The target is a BACON domain-containing protein from the TACK group.

Target sequence: MRLTSYTLGTQSHSIDVEIAAGQNGTFTTVQDANSETWIPVKTSCGNQFTTTFAGPSAYVENIVPTSTAFQDSTQVAVDLQNNGTGTATLTTYYVTDSSGNEYAFANWSGPSIAPNSTTTTTFSIGSSCPQCTLHGSAFAFTSGSQYIIEIVTGRGNIFTFTVTWTSGHHYSIDLQIGFGSTAH

Starting nanobody, numbered sequentially along the chain: QVQLQESGGGLVQPGGSLRLSCAASGDISSIIRIGWYRQAPGHQRELVAVKVIWGGPRYTESVKGRFTISRDNARKMVYLQMNSLKPEDTAVYYCNAITSGIDSYFFGNSNYWGQGTQVTVSS

Predicted structure:
């Protein structure tokens, strides 16, 4: 079955959603909808049905790192905080070095991070990640080097941050978190 | 600070092509990811394409194979080549950049957006 349009108020909107037998389909409306919003939906056969649904609340995933600890040359632990309004489940990560070499862990059974929660997540590469796919040349974490981590959520959002293995030089986390006390 | 300015939007027929451009200025040396997002009326802004500076591009599934993100470092430009356009691609397209910087302490990222450029796919 193929959904071909829906109506919000007096306006009809085209969609193209194929639904296989025994499966569910989804579509996104042009506006957020509240609970009990009435939405007529048309099919490729000309049939129409109406559904009532609670519109998505402002579901926002917002994952930020709050600390990093390199455990060895193949593992880095990162505390990830969800500052959004919806739980984020991590399903893929990528670790990229400055030469463009990349380890990718697709279909990762990563953590679920609830709003206002922090979860320690270990990103593994090389021998510590037998399920990773390597693109380019193999690499390991080295002191003084920077890496880019991308994480993908089950909803398809991608969060990106850097991790740097510091060589024992620490900047104090002072009373002014969120703005630097040093010149840029 | 990074400033982003989009251009290249317009009206195009289904099946047509457009190339969006994004001029970047300011402190662009700290950029670690570039991207394009889009927002149709009544929808939340959604990811279209992103590219970390050291790595390959990533695309939302609905545009994969049709859209290509690229950059020209010499001209400080980011592009989105859009081919085989469909009415469902109609939206305001936003250029996005993420920076990494010590001024955000350790792991803070700053997120920069352009003003958007309208793309309309209609017969």
């Amino acid at each position: 079955m193929r959904l071909t349009s829906y109506t919000l108020g007096t306006q009809s909107h085209s969609i193209d959603v194929e639904i296989a037998a025994g499966q569910n389909g989804t579509f996104t409306t042009v506006q957020d909808a509240n609970s009990e919003t009435w939405i007529p939906v048309k099919t490729s056969c000309g049939n129409q049905f109406t559904t009532t649904f609670a519109g998505p609340s402002a579901y926002v995933e917002n994952i930020v790192p709050t600390s990093t600890a390199f455990q060895d040359s193949t593992q880095v632990a990162v505390d990830l905080q969800n500052n959004g309004t919806g739980t984020a489940t991590l399903t893929t990560y990528y670790v990229t070095d400055s030469s463009g070499n990349e380890y990718a862990f697709a279909n990762w059974s990563g953590p679920s991070i609830a709003p206002n929660s922090t979860t320690t997540t270990t990103f593994s590469i090389g021998s510590s990640c037998p399920q990773c796919t390597l693109h380019g040349s193999a690499f390991a974490f080295t002191s003084g080097s920077q890496y880019i981590i991308e994480i993908v959520t089950g909803r398809g959002n991608i969060f990106t941050f850097t991790v740097t293995w510091t060589s024992g030089h620490h900047y104090s986390i002072d009373l002014q978190i969120g703005f630097g006390s040093t010149a840029h | 600070q990074v400033q982003l300015q989009e251009s290249g939007g317009g009206l195009v027929q289904p099946g047509g092509s457009l190339r969006l451009s994004c001029a970047a200025s300011g402190d662009i040396s700290s950029i670690i990811r570039i991207g394009w997002y889009r927002q149709a009326p009544g929808h939340q802004r959604e990811l279209v394409a992103v590219k970390v500076i050291w790595g390959g591009p990533r695309y939302t599934e609905s545009v994969k194979g049709r859209f290509t993100i690229s950059r020209d470092n010499a001209r400080k430009m980011v592009y989105l080549q859009m081919n085989s356009l469909k009415p469902e691609d109609t939206a305001v397209y936003y250029c996005n950049a993420i920076t990494s910087g010590i001024d955000s302490y350790f792991f803070g990222n700053s997120n920069y957006w352009g003003q958007g450029t309208q793309v309309t796919v209609s017969s």

Nothing here is measured experimentally, and both the structures and the effects on binding are computational predictions.

The Y105S variant is predicted to lose affinity for the target. Y105, in the binder's CDR3, only grazes target D174 and Q176, while serine makes no lasting contact and the binder shifts its pose. So light a touch is a thin explanation for the loss, and the ring may also influence how the loop sits.

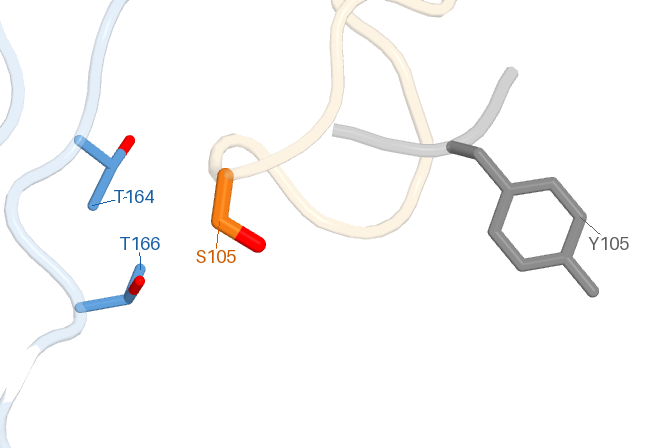
Y105S near target T164 and T166, with the old binder laid onto the new pose, the old side chain gray, the new one orange and target residues blue. Throughout, dashed lines are the polar contacts of just the one model drawn; the description keeps to bonds found in a majority of the models.

N109S pushes predicted binding sharply downward. In the parent, this CDR3 asparagine hydrogen-bonds to the backbone of target T160, on a strand, and with serine the complex can no longer be modelled with confidence. Serine can also form hydrogen bonds, but it is shorter and probably cannot reach the same partner.

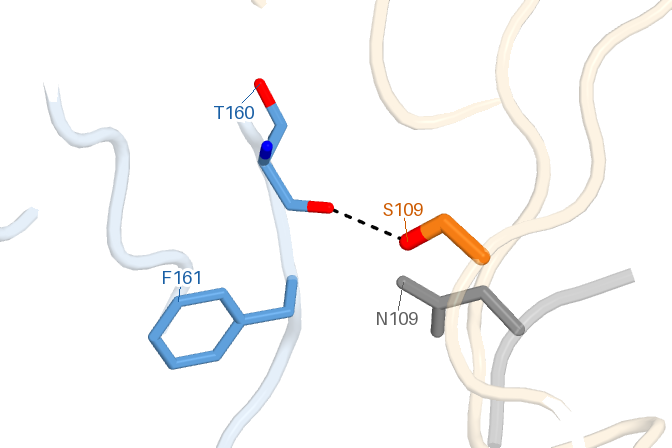
N109S beside target T160 and F161.

Carrying R33V+V52E, the binder is predicted to be far weaker than the parent, with no reliable pose. R33 in CDR1 hydrogen-bonds to target T160 and the backbone of I158, and also rests against T160. V52 in CDR2 lies against target I148 and E150. A valine side chain cannot make the arginine's hydrogen bonds, and glutamate would bring a negative charge up to E150. Either could do the damage, and this variant does not separate them.

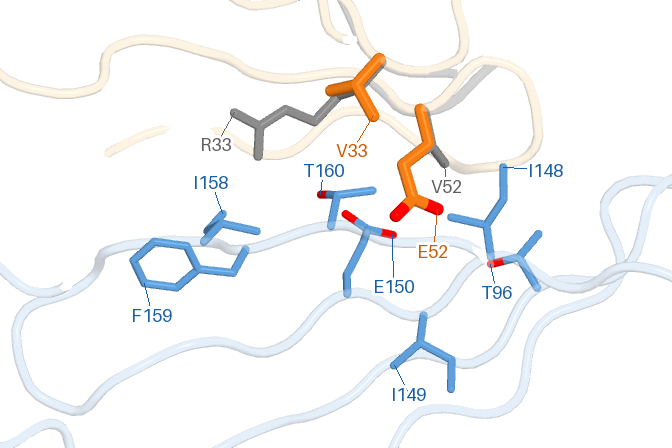
R33V+V52E laid onto the parent's pose, near target I148, E150, I158 and T160.

In this binder, F107T boosts predicted binding, and the variant becomes the parent. The CDR3 phenylalanine sits against target P65, T66 and T68, whereas threonine has no steady contact in the shifted pose. The lost packing does not explain a gain. Possibly a smaller, β-branched residue lets the loop or the whole binder settle more comfortably.

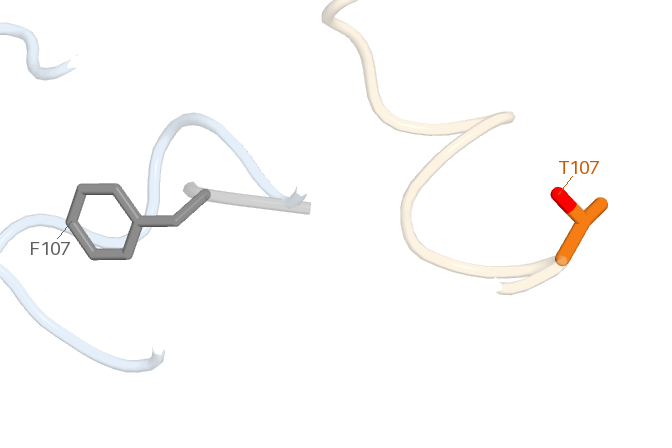
F107T, with the old binder laid onto the new pose and no target residue close enough to draw.

With R33Q, modelled binding suffers. Glutamine keeps this CDR1 position's hydrogen bond and packing with target T160, but the bond to the I158 backbone goes and the pose moves. It seems that a shorter, neutral amide does only part of the job, and that arginine's reach and guanidinium group are needed to engage both residues of the strand.

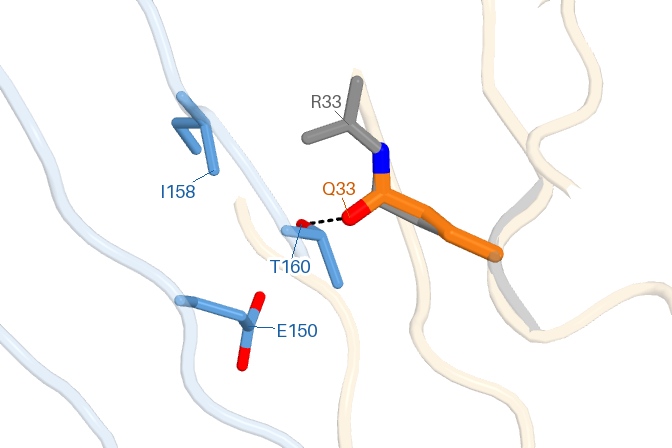
R33Q near target E150, I158 and T160, with the old binder laid onto the new pose.

The Y105D variant is expected to keep roughly the affinity of the parent, which stays as it is. In the F107T background, the binder's Y105 has no persistent contact with the target, and aspartate finds none either, although the pose shifts. That an acid can replace an aromatic ring suggests the interface now asks little of this side chain.

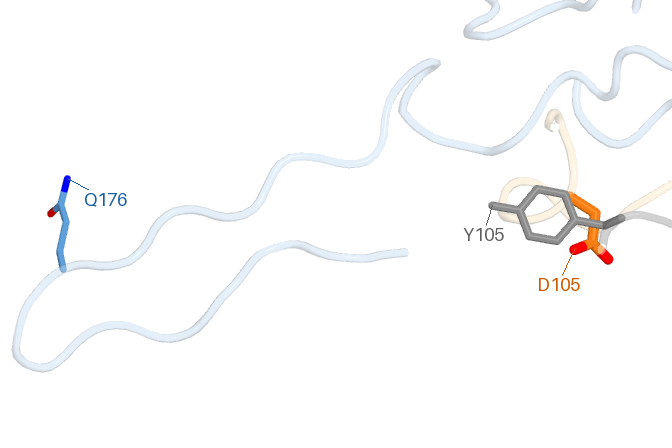
Y105D near target Q176.

I98A+G101E drives computed binding far down and leaves no dependable model of the complex. Neither of these CDR3 residues holds a steady contact with the target in the parent, so the cause may lie within the binder. Alanine removes hydrophobic bulk at the base of the loop, and glutamate restricts a backbone that glycine leaves flexible. We cannot tell which matters more.

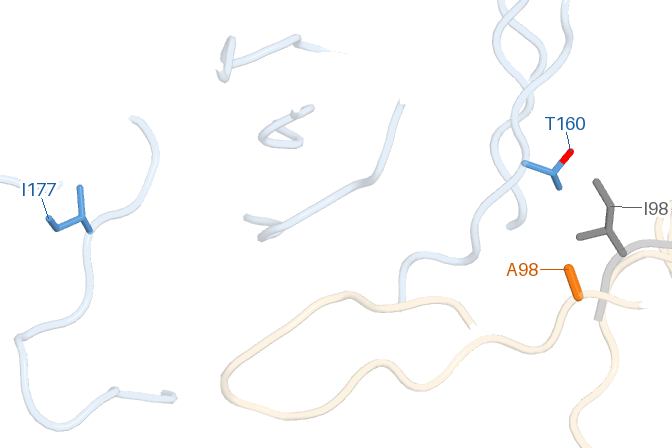
I98A near target T160 and I177.

Carrying W54S, the binder is probably much weaker than the parent, and its placement on the target becomes uncertain. W54 in CDR2 spreads across target D97 and S98 and the strand residues Q146, Y147 and I148. The broad, flat indole can cover both polar and hydrophobic parts of that patch, most of which a serine would presumably leave bare.

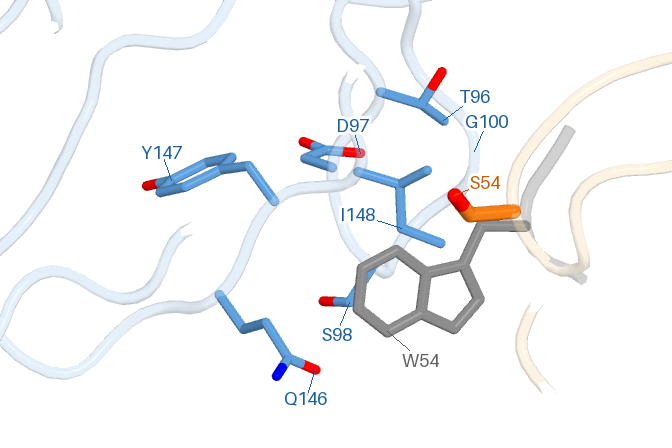
W54S laid onto the parent's pose, facing target D97, S98, Q146, Y147 and I148.

R58Y greatly reduces predicted binding, and no convincing pose emerges. The binder's R58, in CDR2, forms salt bridges with target E102 and E150 while lying against Y94 and I158. Tyrosine offers a packing surface and a hydroxyl but no positive charge, which probably makes it a poor partner for the glutamates.

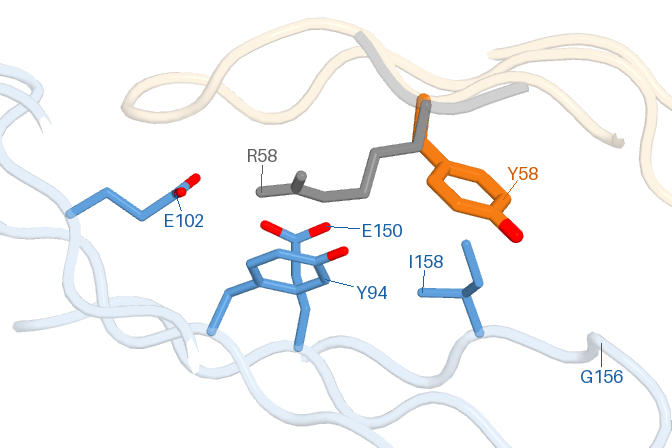
R58Y laid onto the parent's pose, among target Y94, E102, E150 and I158.

For I98T+Y105R, predicted binding suffers badly, and the binder cannot be placed with confidence. Both CDR3 positions lack stable target contacts in the parent, so no lost interaction accounts for this. Both poorly scoring pairs in this loop replace I98, which hints that the isoleucine supports CDR3. It is not changed alone, however, and the new arginine at 105 could also be responsible.

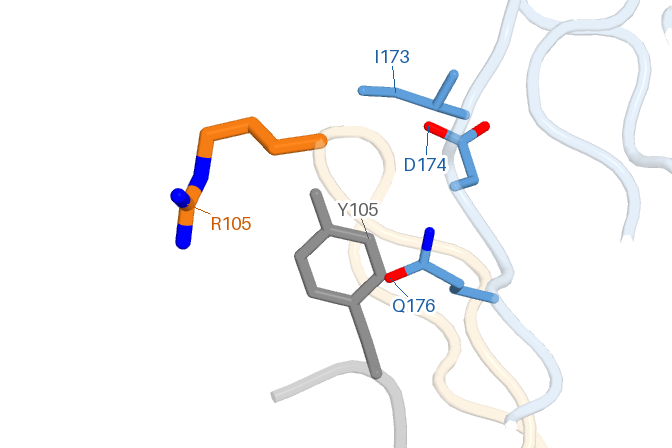
Y105R laid onto the parent's pose, near target I173, D174 and Q176.

The G55Y variant is predicted to lose a great deal of affinity, with no trustworthy pose. G55 follows W54 in the binder's CDR2 and just brushes target T96. There may be no room for a ring so close to the target surface, or the CDR2 turn may need backbone angles that only glycine adopts easily.

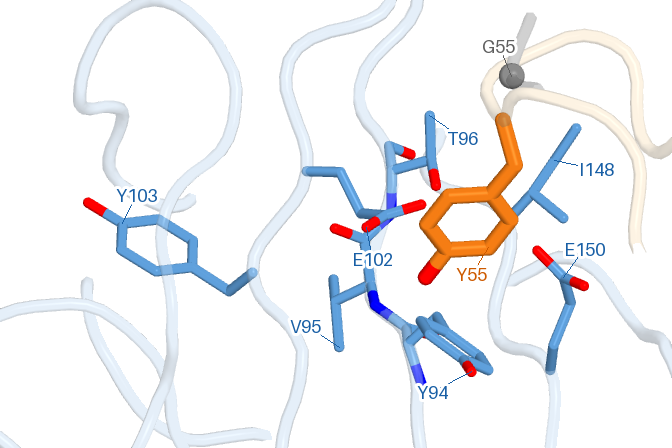
G55Y laid onto the parent's pose, near target Y94, T96, E102 and I148.

R58L sends modelled binding steeply downward, again without a well-defined complex. Leucine could in principle mimic the aliphatic part of the binder's arginine against target Y94 and I158, but it has nothing to offer E102 and E150. Together with the tyrosine result, this suggests that packing alone is not enough here.

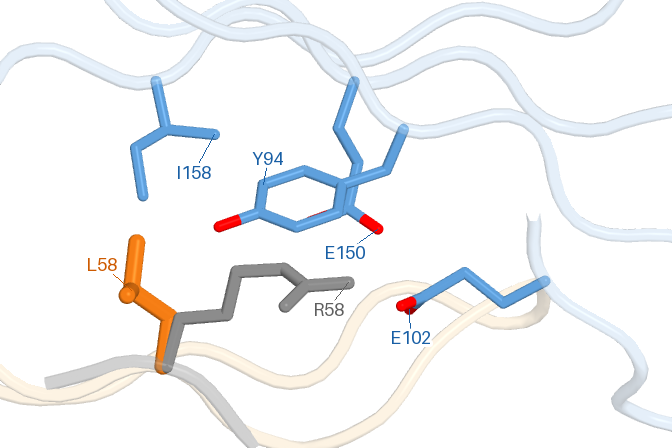
R58L laid onto the parent's pose, among target Y94, E102, E150 and I158.

Carrying I34M+Y105S, the binder is predicted to be stronger than the parent, and both mutations are carried forward. Neither position 34 in CDR1 nor position 105 in CDR3 has a steady target contact before or after. The pose shifts, though, and the binder's I53 now meets target I148, so the benefit looks indirect, perhaps through a better seating of CDR2.

It is tempting to credit the methionine, since Y105S alone lowers predicted binding in the starting design. But that background still has F107, and I34M is not tested by itself, so the gain belongs to the pair.

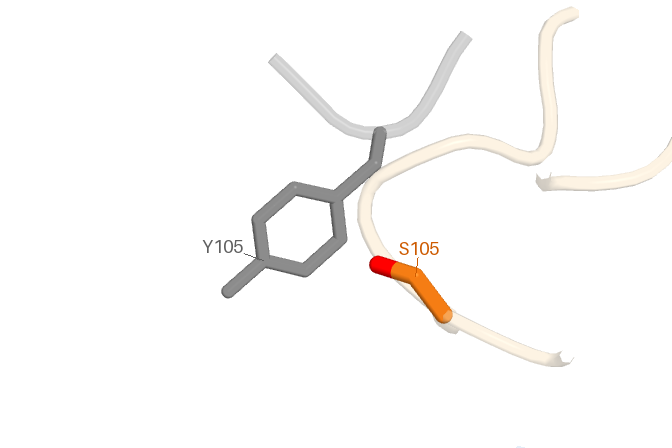
Y105S, with the old binder laid onto the new pose and no target residue near enough to show.

V52T boosts computed binding and joins the parent. Threonine has nearly the shape of valine and keeps this CDR2 position against target I148 and E150. Swapping a methyl for a hydroxyl plausibly suits a spot that is part hydrophobic and part charged, although no hydrogen bond from T52 to the target appears. The pose also adjusts, and the binder's N109 regains its hydrogen bond to the backbone of target T160, present in the starting design but missing from the immediate parent. That may contribute to the gain.

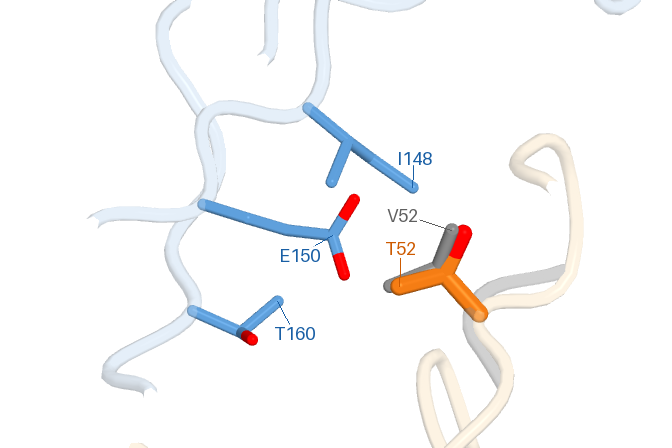
V52T beside target I148, E150 and T160.

With R58H, predicted binding suffers heavily and the pose becomes unreliable. In this parent, the binder's R58 lies along target Y94, E150 and I158 and still pairs with the charges of E102 and E150. Histidine is shorter and mostly uncharged at neutral pH. Its result, like those of tyrosine and leucine, points to a need for both reach and positive charge.

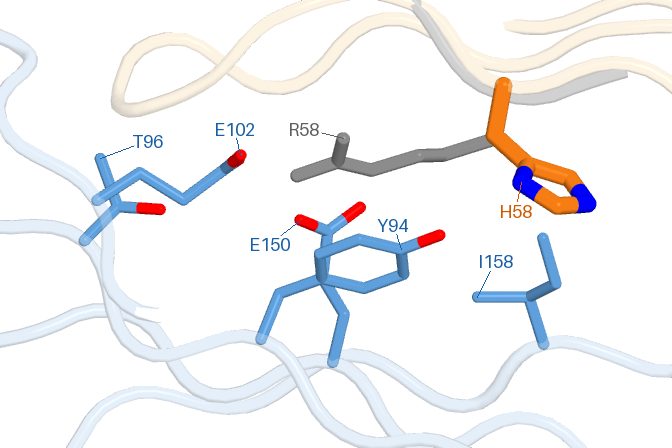
R58H laid onto the parent's pose, among target Y94, E102, E150 and I158.

The W54S variant, made now on the updated parent, is again expected to lose much of its affinity, and no credible complex is found. The binder's tryptophan still covers target D97, S98 and Q146 through I148. The neighbouring T52 and the added I53 contact apparently cannot make up for removing the indole.

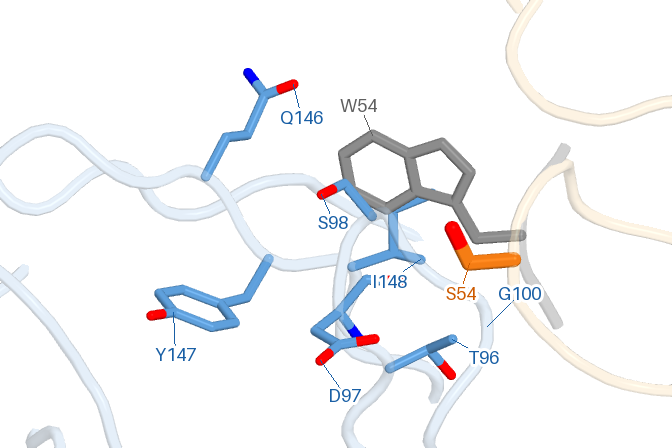
W54S laid onto the updated parent's pose, facing target D97, S98, Q146, Y147 and I148.

F106D leaves predicted binding about where it is, and the parent keeps its phenylalanine. F106 in CDR3 lies along target P65, T66, S67 and T68, much the same stretch that F107 occupies in the starting design, while aspartate makes no lasting contact. This is another case of an aromatic ring leaving that strand without a predicted penalty, so the patch probably contributes less than its contacts suggest.

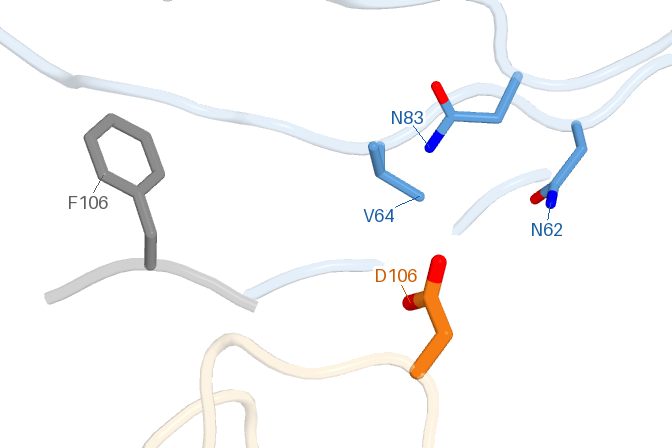
F106D near target N62, V64 and N83, with the old binder laid onto the new pose.

The best design overall is I34M+V52T+Y105S+F107T. It is predicted to bind far better than the starting nanobody, and its interface is modelled with confidence.

Final sequence: QVQLQESGGGLVQPGGSLRLSCAASGDISSIIRMGWYRQAPGHQRELVAVKTIWGGPRYTESVKGRFTISRDNARKMVYLQMNSLKPEDTAVYYCNAITSGIDSSFTGNSNYWGQGTQVTVSS

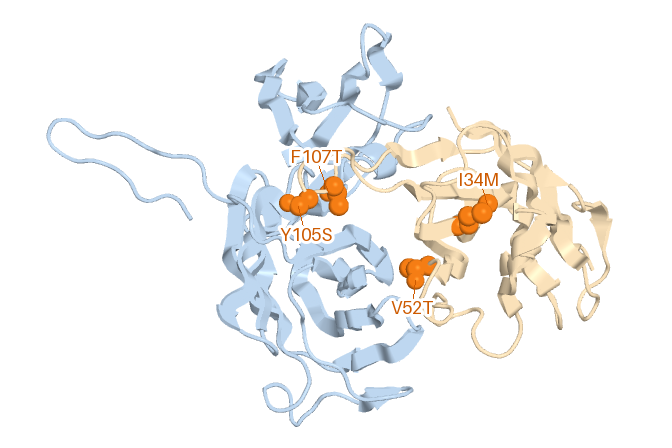
The whole final complex, with the target pale blue, the binder pale orange and the side chains that differ from the start as orange spheres.

The predictions favor a binder anchored on the target's strands, chiefly through CDR2. Binder position 58 wants arginine, which pairs with target E102 and E150 while packing against Y94 and I158. Position 54 wants a large aromatic surface, here tryptophan, over target D97, S98 and Q146 to I148. Beside it, position 55 does better as glycine, and position 52 prefers threonine to valine against target I148 and E150, with the binder's I53 adding hydrophobic contact to I148.

Along the target strand bearing I158 and T160, the predictions favor hydrogen-bonding side chains with enough reach, namely the binder's R33 and N109. The final model adds binder I32 against target T162, framework L47 against target I158, and framework Q44 bonded to the backbone of target P56 and Y59, though none of these is probed by mutation.

The binder's positions 105 to 107 appear more forgiving. Threonine is favored over phenylalanine at 107, where it touches target P65 in the final model, and serine at 105 is favored in combination with M34. The changes to avoid are removing the charge at 58, shrinking 54, enlarging 55, and shortening 33 or 109. An acid at 52 and replacements of I98 or G101 also deserve caution, although the evidence against them comes only from paired mutations.